Designing a minibinder against an AsnC family regulator

A surface that mixes hydrophobic side chains with polar groups poses a double problem: a binder must cover the former without leaving the latter cut off from water and unpaired. The site on this target, a putative AsnC family transcriptional regulator from Gammaproteobacteria, was of that kind, with leucines and isoleucines lying among serines, aspartates and accessible backbone. All structures and outcomes described here were computed, and none was measured in an experiment.

Target sequence: MISEKDEELLSILRCNARASVSDIARALNVSRTAIQNRINKLESNGVIKSYSVELGSNYSKHLITINVSLKVKPNLREQICITLRKTHQISHIYSISGEYDLLIVLQIQSLKHLSAILDHICNLDGVERTNSSIILDAIFER

Starting design, a helical minibinder of 85 residues: SREQERAINLAFELARVAGRVRRKGGDVTKEEIRRLIDVGRRFLRAYAEYKRSGVKHEKADELLEFAEERLPKALRLVEEILRAN

Folding the sequences together gives this model.
């Protein structure tokens, strides 16, 4: 159960993950030790899963995103997913409805390795058909 | 554009076929070689049509240039495989 104080702490961290323990303690009118203990508990119990950075457009404008849809044999689907998890350039794997079974999102900085990555994916045992699309423009992002 | 989309789709198909030939090496079939050559020719025609269209797009152009630059290497690989067999 997440307490009201825990919700307030999480709200502060979501707005500024670099907020100091001292600043949080002051904002919530509790001791630094209490804040440290709460953060440690939230990290240890998985409520705080991880910390990450959101990259700005000057860096991310050179990131190339490619969507790869896979039609796969049902009996090999799990093996395909296990193998795909090992490919560092894959940021997401989704189970989807419709003509294809899986949707893979590749994010790469350079085209130099693209053909090898696509070849690896397309030639996995059980992959029957693929369709690749490059994201050309982000017309809108919320 | 239709020209942009057609050229990009052929670039991705070319990458898949070329990758399969590279992986299989001497085990590649004559049908797979024929497909690589056919897809390569179709890619070059579609890319020429795209360039004539005058449409510019940084990511599309980079992808298509990369595919064009790598095509001669893939065709030389095919020639080496045929010569060895």
């Amino acid at each position: 159960m997440i307490s009201e104080k825990d919700e307030e702490l999480l709200s502060i961290l979501r707005c500024n993950a670099r907020a100091s323990v001292s600043d949080i303690a002051r904002a919530l009118n509790v001791s630094r030790t209490a804040i440290q203990n709460r953060i440690n508990k939230l990290e240890s119990n998985g409520v705080i899963k991880s910390y990450s950075v959101e990259l700005g457009s000057n860096y991310s404008k050179h990131l190339i995103t490619i969507n790869v849809s896979l039609k796969v044999k049902p009996n090999l689907r799990e093996q395909i997913c296990i193998t795909l998890r090992k490919t560092h350039q894959i940021s997401h794997i989704y189970s989807i409805s419709g003509e294809y079974d899986l949707l893979i999102v590749l994010q790469i900085q350079s085209l130099k390795h693209l053909s090898a990555i696509l070849d690896h994916i397309c030639n996995l045992d059980g992959v029957e058909r693929t369709n690749s699309s490059i994201i050309l423009d982000a017309i809108f992002e919320r | 554009s239709r020209e942009q989309e057609r050229a990009i789709n052929l670039a991705f198909e070319l990458a898949r076929v070329a990758g399969r030939v590279r992986r299989k090496g001497g085990d590649v079939t004559k049908e797979e070689i024929r497909r690589l050559i056919d897809v390569g020719r179709r890619f070059l025609r579609a890319y020429a049509e795209y360039k004539r269209s005058g449409v510019k797009h940084e990511k599309a152009d980079e992808l298509l240039e990369f595919a064009e630059e790598r095509l001669p290497k893939a065709l030389r690989l095919v020639e080496e495989i045929l010569r060895a067999n």

The binder met the target through helix 1, helix 3 and the loop preceding helix 3. Each variant was made from the best design so far and compared with it.

1. Arg22Lys changed a helix 1 arginine that only grazed target Ser115. The variant was level with the starting design by the score and was not kept. Lys22 made no lasting contact, so this exchange of positive side chains probably had little to disturb.

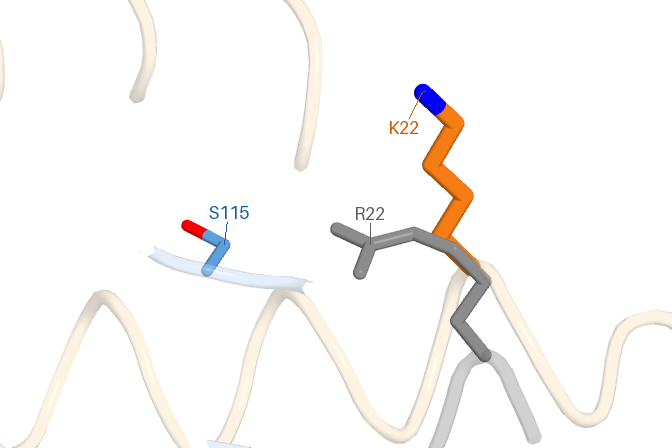
Arg22Lys is shown near target Ser115, with the old side chain in gray, the new one in orange and the target in blue. The close-ups each come from a single predicted structure, whose polar contacts are dashed; the discussion ignores those that don't recur across predictions.

2. Arg20Ser shortened a helix 1 residue that hydrogen bonded to target Asn123. The modelled interaction stayed about as strong, and Arg20 remained. Ser20 formed a backbone hydrogen bond with target Asp119, which may have offset the lost bond.

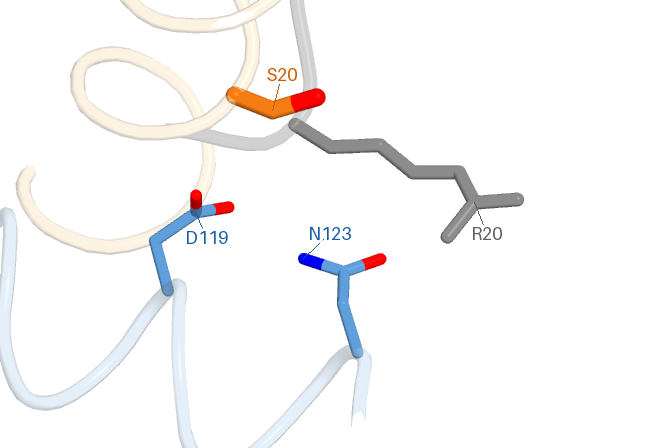
Arg20Ser is shown with target Asp119 and Asn123.

3. Ala60Glu replaced a helix 3 alanine in marginal contact with target Leu136. This variant was far inferior by the score and was dropped. It could not be placed reliably on the target. A longer, charged side chain was probably hard to accommodate beside the hydrophobic leucine.

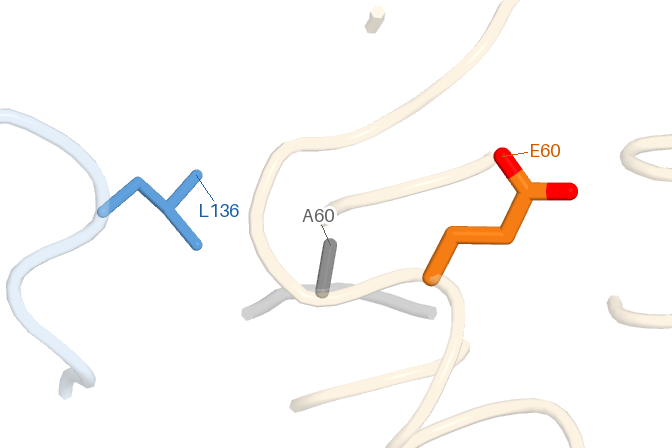
Ala60Glu is shown beside target Leu136.

4. Gly26Pro+Phe66Tyr altered a loop glycine with no stable target contact and a helix 3 phenylalanine that rested against target Leu111 and Lys112. The modelled interaction got stronger, and both changes entered the best design so far. Tyr66 kept those contacts, reached target Leu114 and Ser115, and hydrogen bonded to the backbone of Leu111 and Ser115. Binder Arg22 also gained a salt bridge to target Asp119, and binder Arg70 met Ser115. The added hydroxyl plausibly helped, but its effect was not separated from that of the proline.

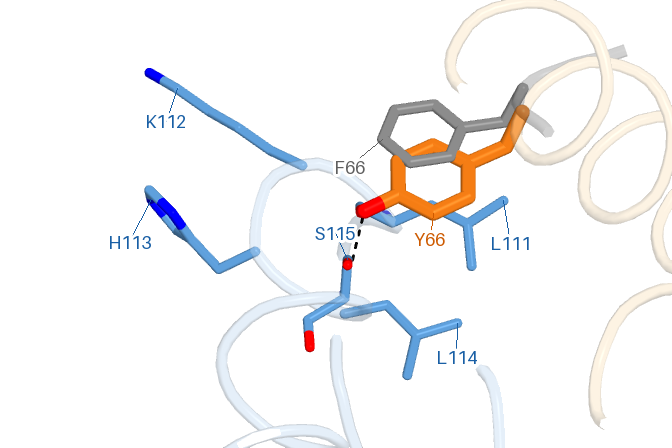
Phe66Tyr is shown with the target stretch from Leu111 to Ser115.

5. Leu63Gly removed a helix 3 side chain that lay against target Leu111 and Ile134. The modelled interaction became far weaker, so the binder kept its leucine. No dependable bound arrangement emerged. Glycine likely left a gap in the hydrophobic contact, and its flexibility may also have loosened the helix.

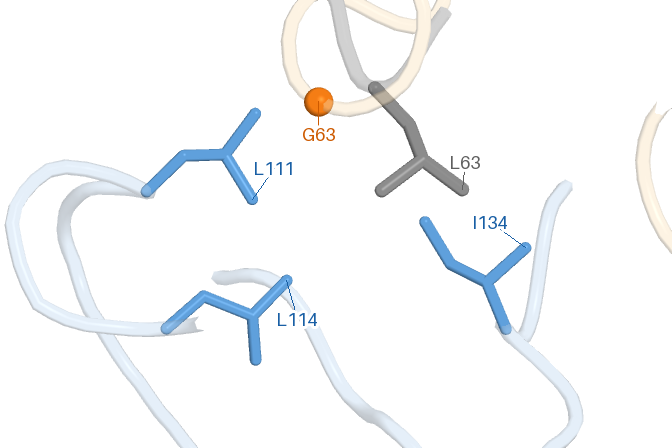
Leu63Gly is shown with target Leu111, Leu114 and Ile134.

6. Phe12Tyr added a hydroxyl to the helix 1 ring that nestled among target Ile66, Leu118, Ser132, Ser133 and Ile134. By the score the variant was greatly inferior, and it was discarded. Its position on the target was uncertain. The hydroxyl may have crowded this largely hydrophobic pocket, or been buried without a hydrogen bond partner.

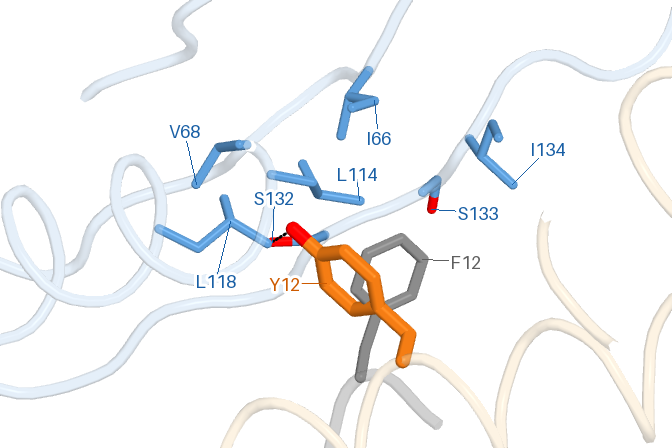
Phe12Tyr is shown among target residues including Ile66, Leu118 and Ile134.

7. Phe12Glu+Glu58Phe replaced the same pocket phenylalanine, along with a helix 3 glutamate that had no persistent target contact. The modelled interaction got much weaker, and neither change was kept. No trustworthy complex was predicted. Burying a carboxylate in place of the ring was the likelier cause, although neither change was tested alone.

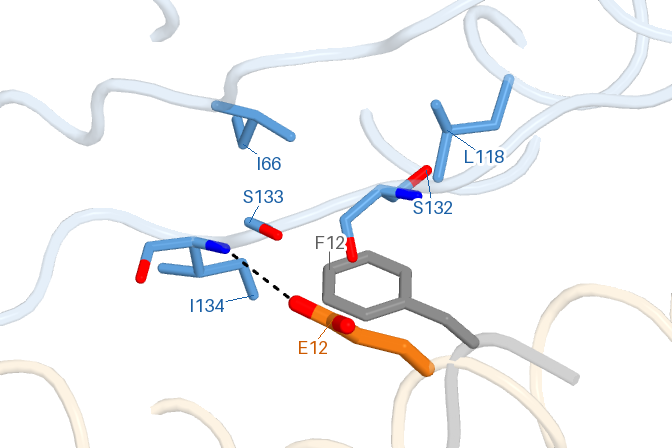
Phe12Glu is shown with target Ile66, Leu118, Ser132, Ser133 and Ile134.

8. Phe12Ile exchanged that ring, which spanned the target's helix and strands, for a branched hydrophobic side chain. The result was inferior by the score, and Phe12 stayed. Ile12 reached only target Ile134. Binder Ala15 gained contact with target Ser115, but Ile8 lost target Ile134, Arg22 its salt bridge and Tyr66 its bond to target Leu111. Isoleucine apparently suited the pocket's chemistry but could not fill it.

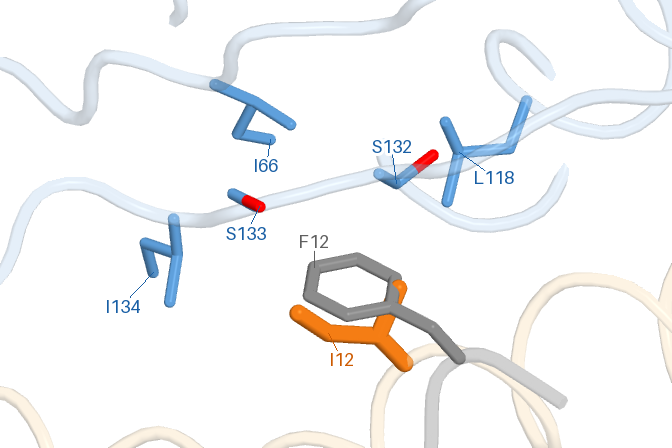
Phe12Ile is shown with target Ile66, Leu118 and Ser132 through Ile134.

9. Gln4Arg+Tyr66Gln changed a helix 1 glutamine that brushed target Leu136 and the tyrosine bonded to target Leu111 and Ser115. The modelled interaction was essentially unchanged, and the pair was not adopted. Arg4 leaned on Leu136, while Gln66 retained contact with Leu111 and the bond to its backbone. Binder Lys59 switched backbone partners, and Phe12 lost some packing. Glutamine may have preserved part of the tyrosine's polar role, or Arg4 may have masked a loss.

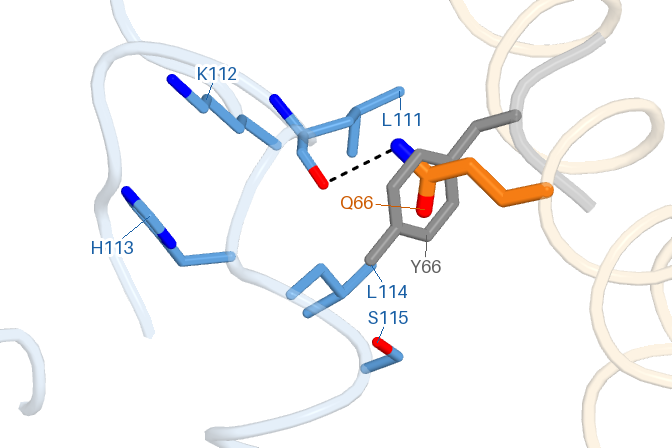
Tyr66Gln is shown alongside target Leu111 through Ser115.

10. Ala18Val enlarged a helix 1 residue that had no regular contact with the target. The variant was far superior by the score and became the best design so far. Val18 itself only skimmed target Ser115. Elsewhere, binder Ala15 gained a backbone hydrogen bond with Ser115, and Arg16 and Arg23 packed against target Leu118 and Asp119, respectively. The Arg22 salt bridge disappeared, as did packing of Tyr66 and Arg70 against Ser115. Valine may have reseated helix 1, since its own contact hardly explained so large a gain.

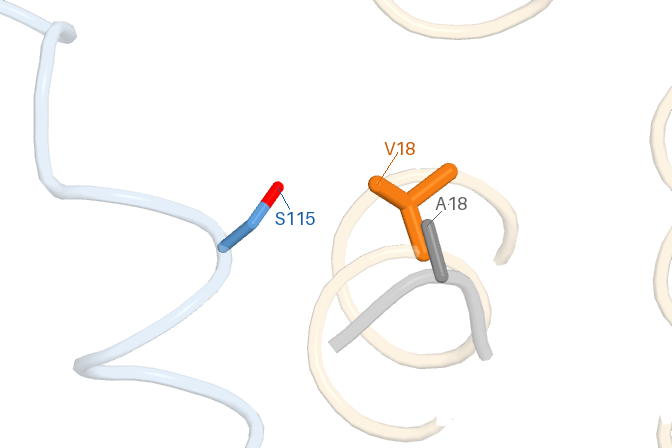
Ala18Val is shown near target Ser115.

11. Arg23Phe replaced a helix 1 arginine that formed a salt bridge with target Asp119 and a hydrogen bond with target Asn123. The modelled interaction weakened sharply, and Arg23 was retained. Phe23 merely rested on Asn123, and binder Ala15 and Arg16 lost contacts. Although Arg22 paired with Asp119 again, this apparently could not replace the polar links that a phenyl ring cannot make.

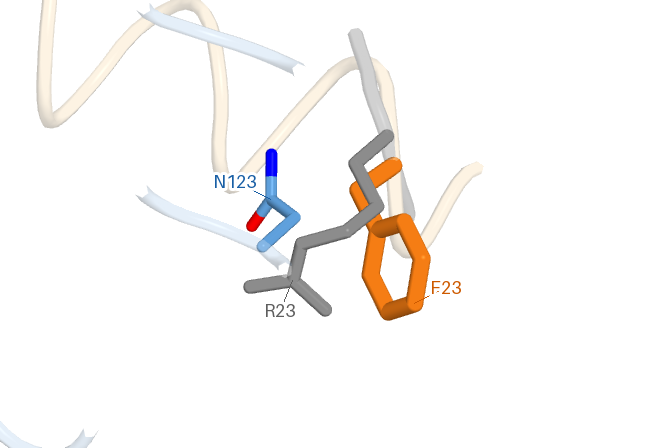
Arg23Phe is shown beside target Asn123.

12. Arg23Lys+Leu63Lys changed both the binder's partner for target Asp119 and Asn123 and its leucine against target Leu111 and Ile134. The variant proved far inferior by the score and was set aside. It had no reliable placement. Lysine conserved the charge at position 23 but brought one into a hydrophobic contact at 63, making the latter the more probable, though unproven, cause.

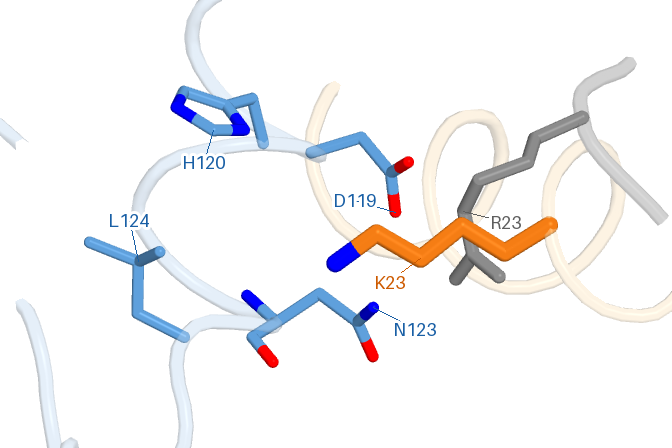
Arg23Lys is shown with target Asp119, His120, Asn123 and Leu124.

13. Ser53Thr added a methyl group to a helix 2 residue with no sustained target contact. The variant was comparable by the score, and Ser53 remained. Thr53 also stayed clear of the target, which probably explained the lack of effect.

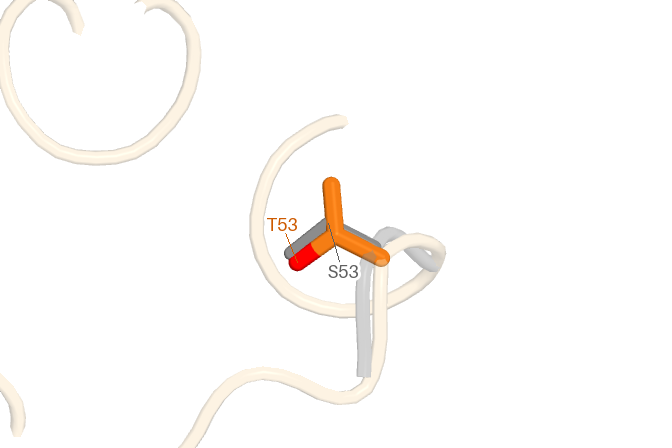
Ser53Thr is shown with no target residue near enough to draw.

14. Tyr66Ile replaced the helix 3 tyrosine that touched target Leu111, Lys112 and Leu114 and hydrogen bonded to Leu111 and Ser115. The modelled interaction got far weaker, so Tyr66 was kept. The new isoleucine touched only Leu111. Binder Phe12, Ala15 and Arg16 lost contacts, although Lys59 gained a bond to the backbone of target Ile135. Together with the tolerated glutamine variant, this suggested that hydrogen bonding mattered more here than hydrophobicity alone.

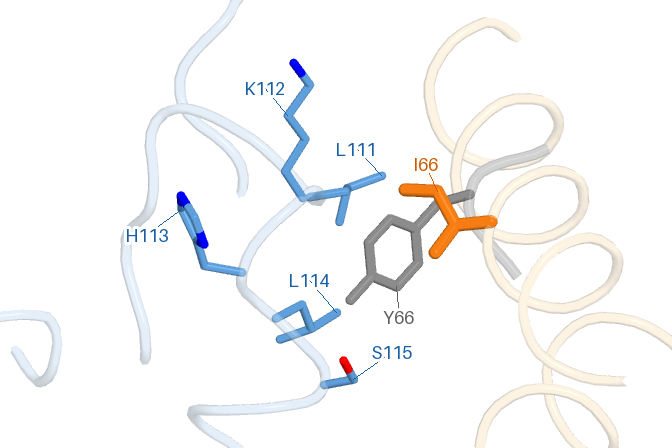
Tyr66Ile is shown with target residues Leu111 to Ser115.

15. Arg70Glu reversed the charge of a helix 3 residue that lightly touched target Lys112. This variant was superior by the score and became the best design so far. Glu70 only grazed target Ser115, while binder Ala15 and Val18 settled against that serine and Ala15 lost its backbone hydrogen bond. Relief of repulsion from Lys112 was a plausible reason, though no new salt bridge appeared.

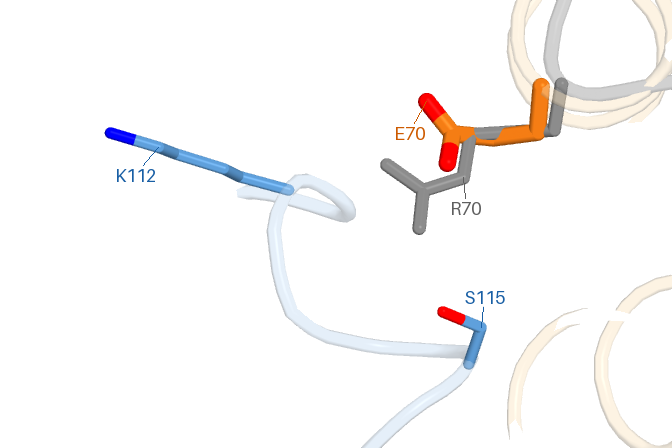
Arg70Glu is shown with target Lys112 and Ser115.

16. Leu63His put an imidazole ring where the binder's leucine met target Leu111 and Ile134. The modelled interaction became much weaker, and the change was rejected. The bound geometry was left uncertain. Like glycine and lysine, histidine probably failed to supply the fitted nonpolar surface this patch favored.

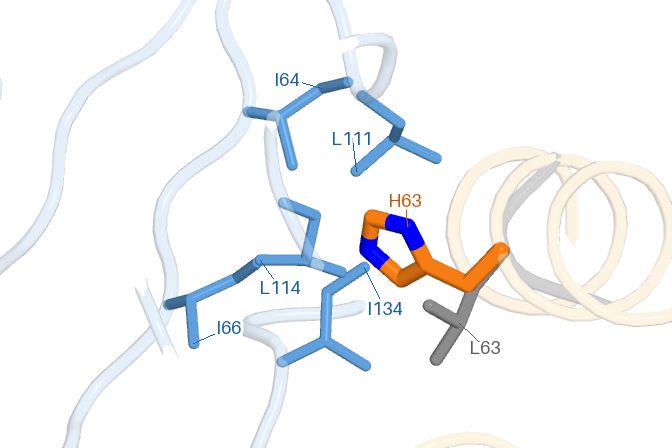
Leu63His is shown among target Ile64, Ile66, Leu111, Leu114 and Ile134.

The best design overall was variant 15, carrying Ala18Val+Gly26Pro+Phe66Tyr+Arg70Glu. It was far superior to the starting design by the score, and its interface was predicted with confidence.

Final sequence: SREQERAINLAFELARVVGRVRRKGPDVTKEEIRRLIDVGRRFLRAYAEYKRSGVKHEKADELLEYAEEELPKALRLVEEILRAN

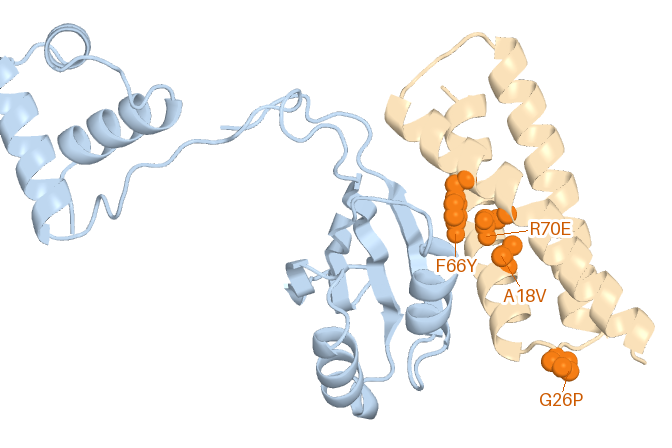
The whole final complex is shown with the target in pale blue, the binder in pale orange and the side chains that differ from the start as orange spheres.

For this target, the predictions favored a hydrophobic center flanked by specific polar contacts. The center called for phenylalanine at binder position 12, among target Ile66, Leu118 and Ile134, and leucine at position 63, against target Leu111 and Ile134. The flanks favored arginine at 23 for target Asp119 and Asn123, and a hydrogen bonding side chain such as tyrosine at 66. Valine at 18 and glutamate at 70 were preferred despite modest direct contact. Binder Ile8, Ala15, Arg16, His57, Lys59 and Glu62 completed the interface but were never varied. The predictions argued against polar or smaller residues at 12, glycine or polar residues at 63, glutamate in place of the small Ala60, and purely hydrophobic replacements at 23 or 66.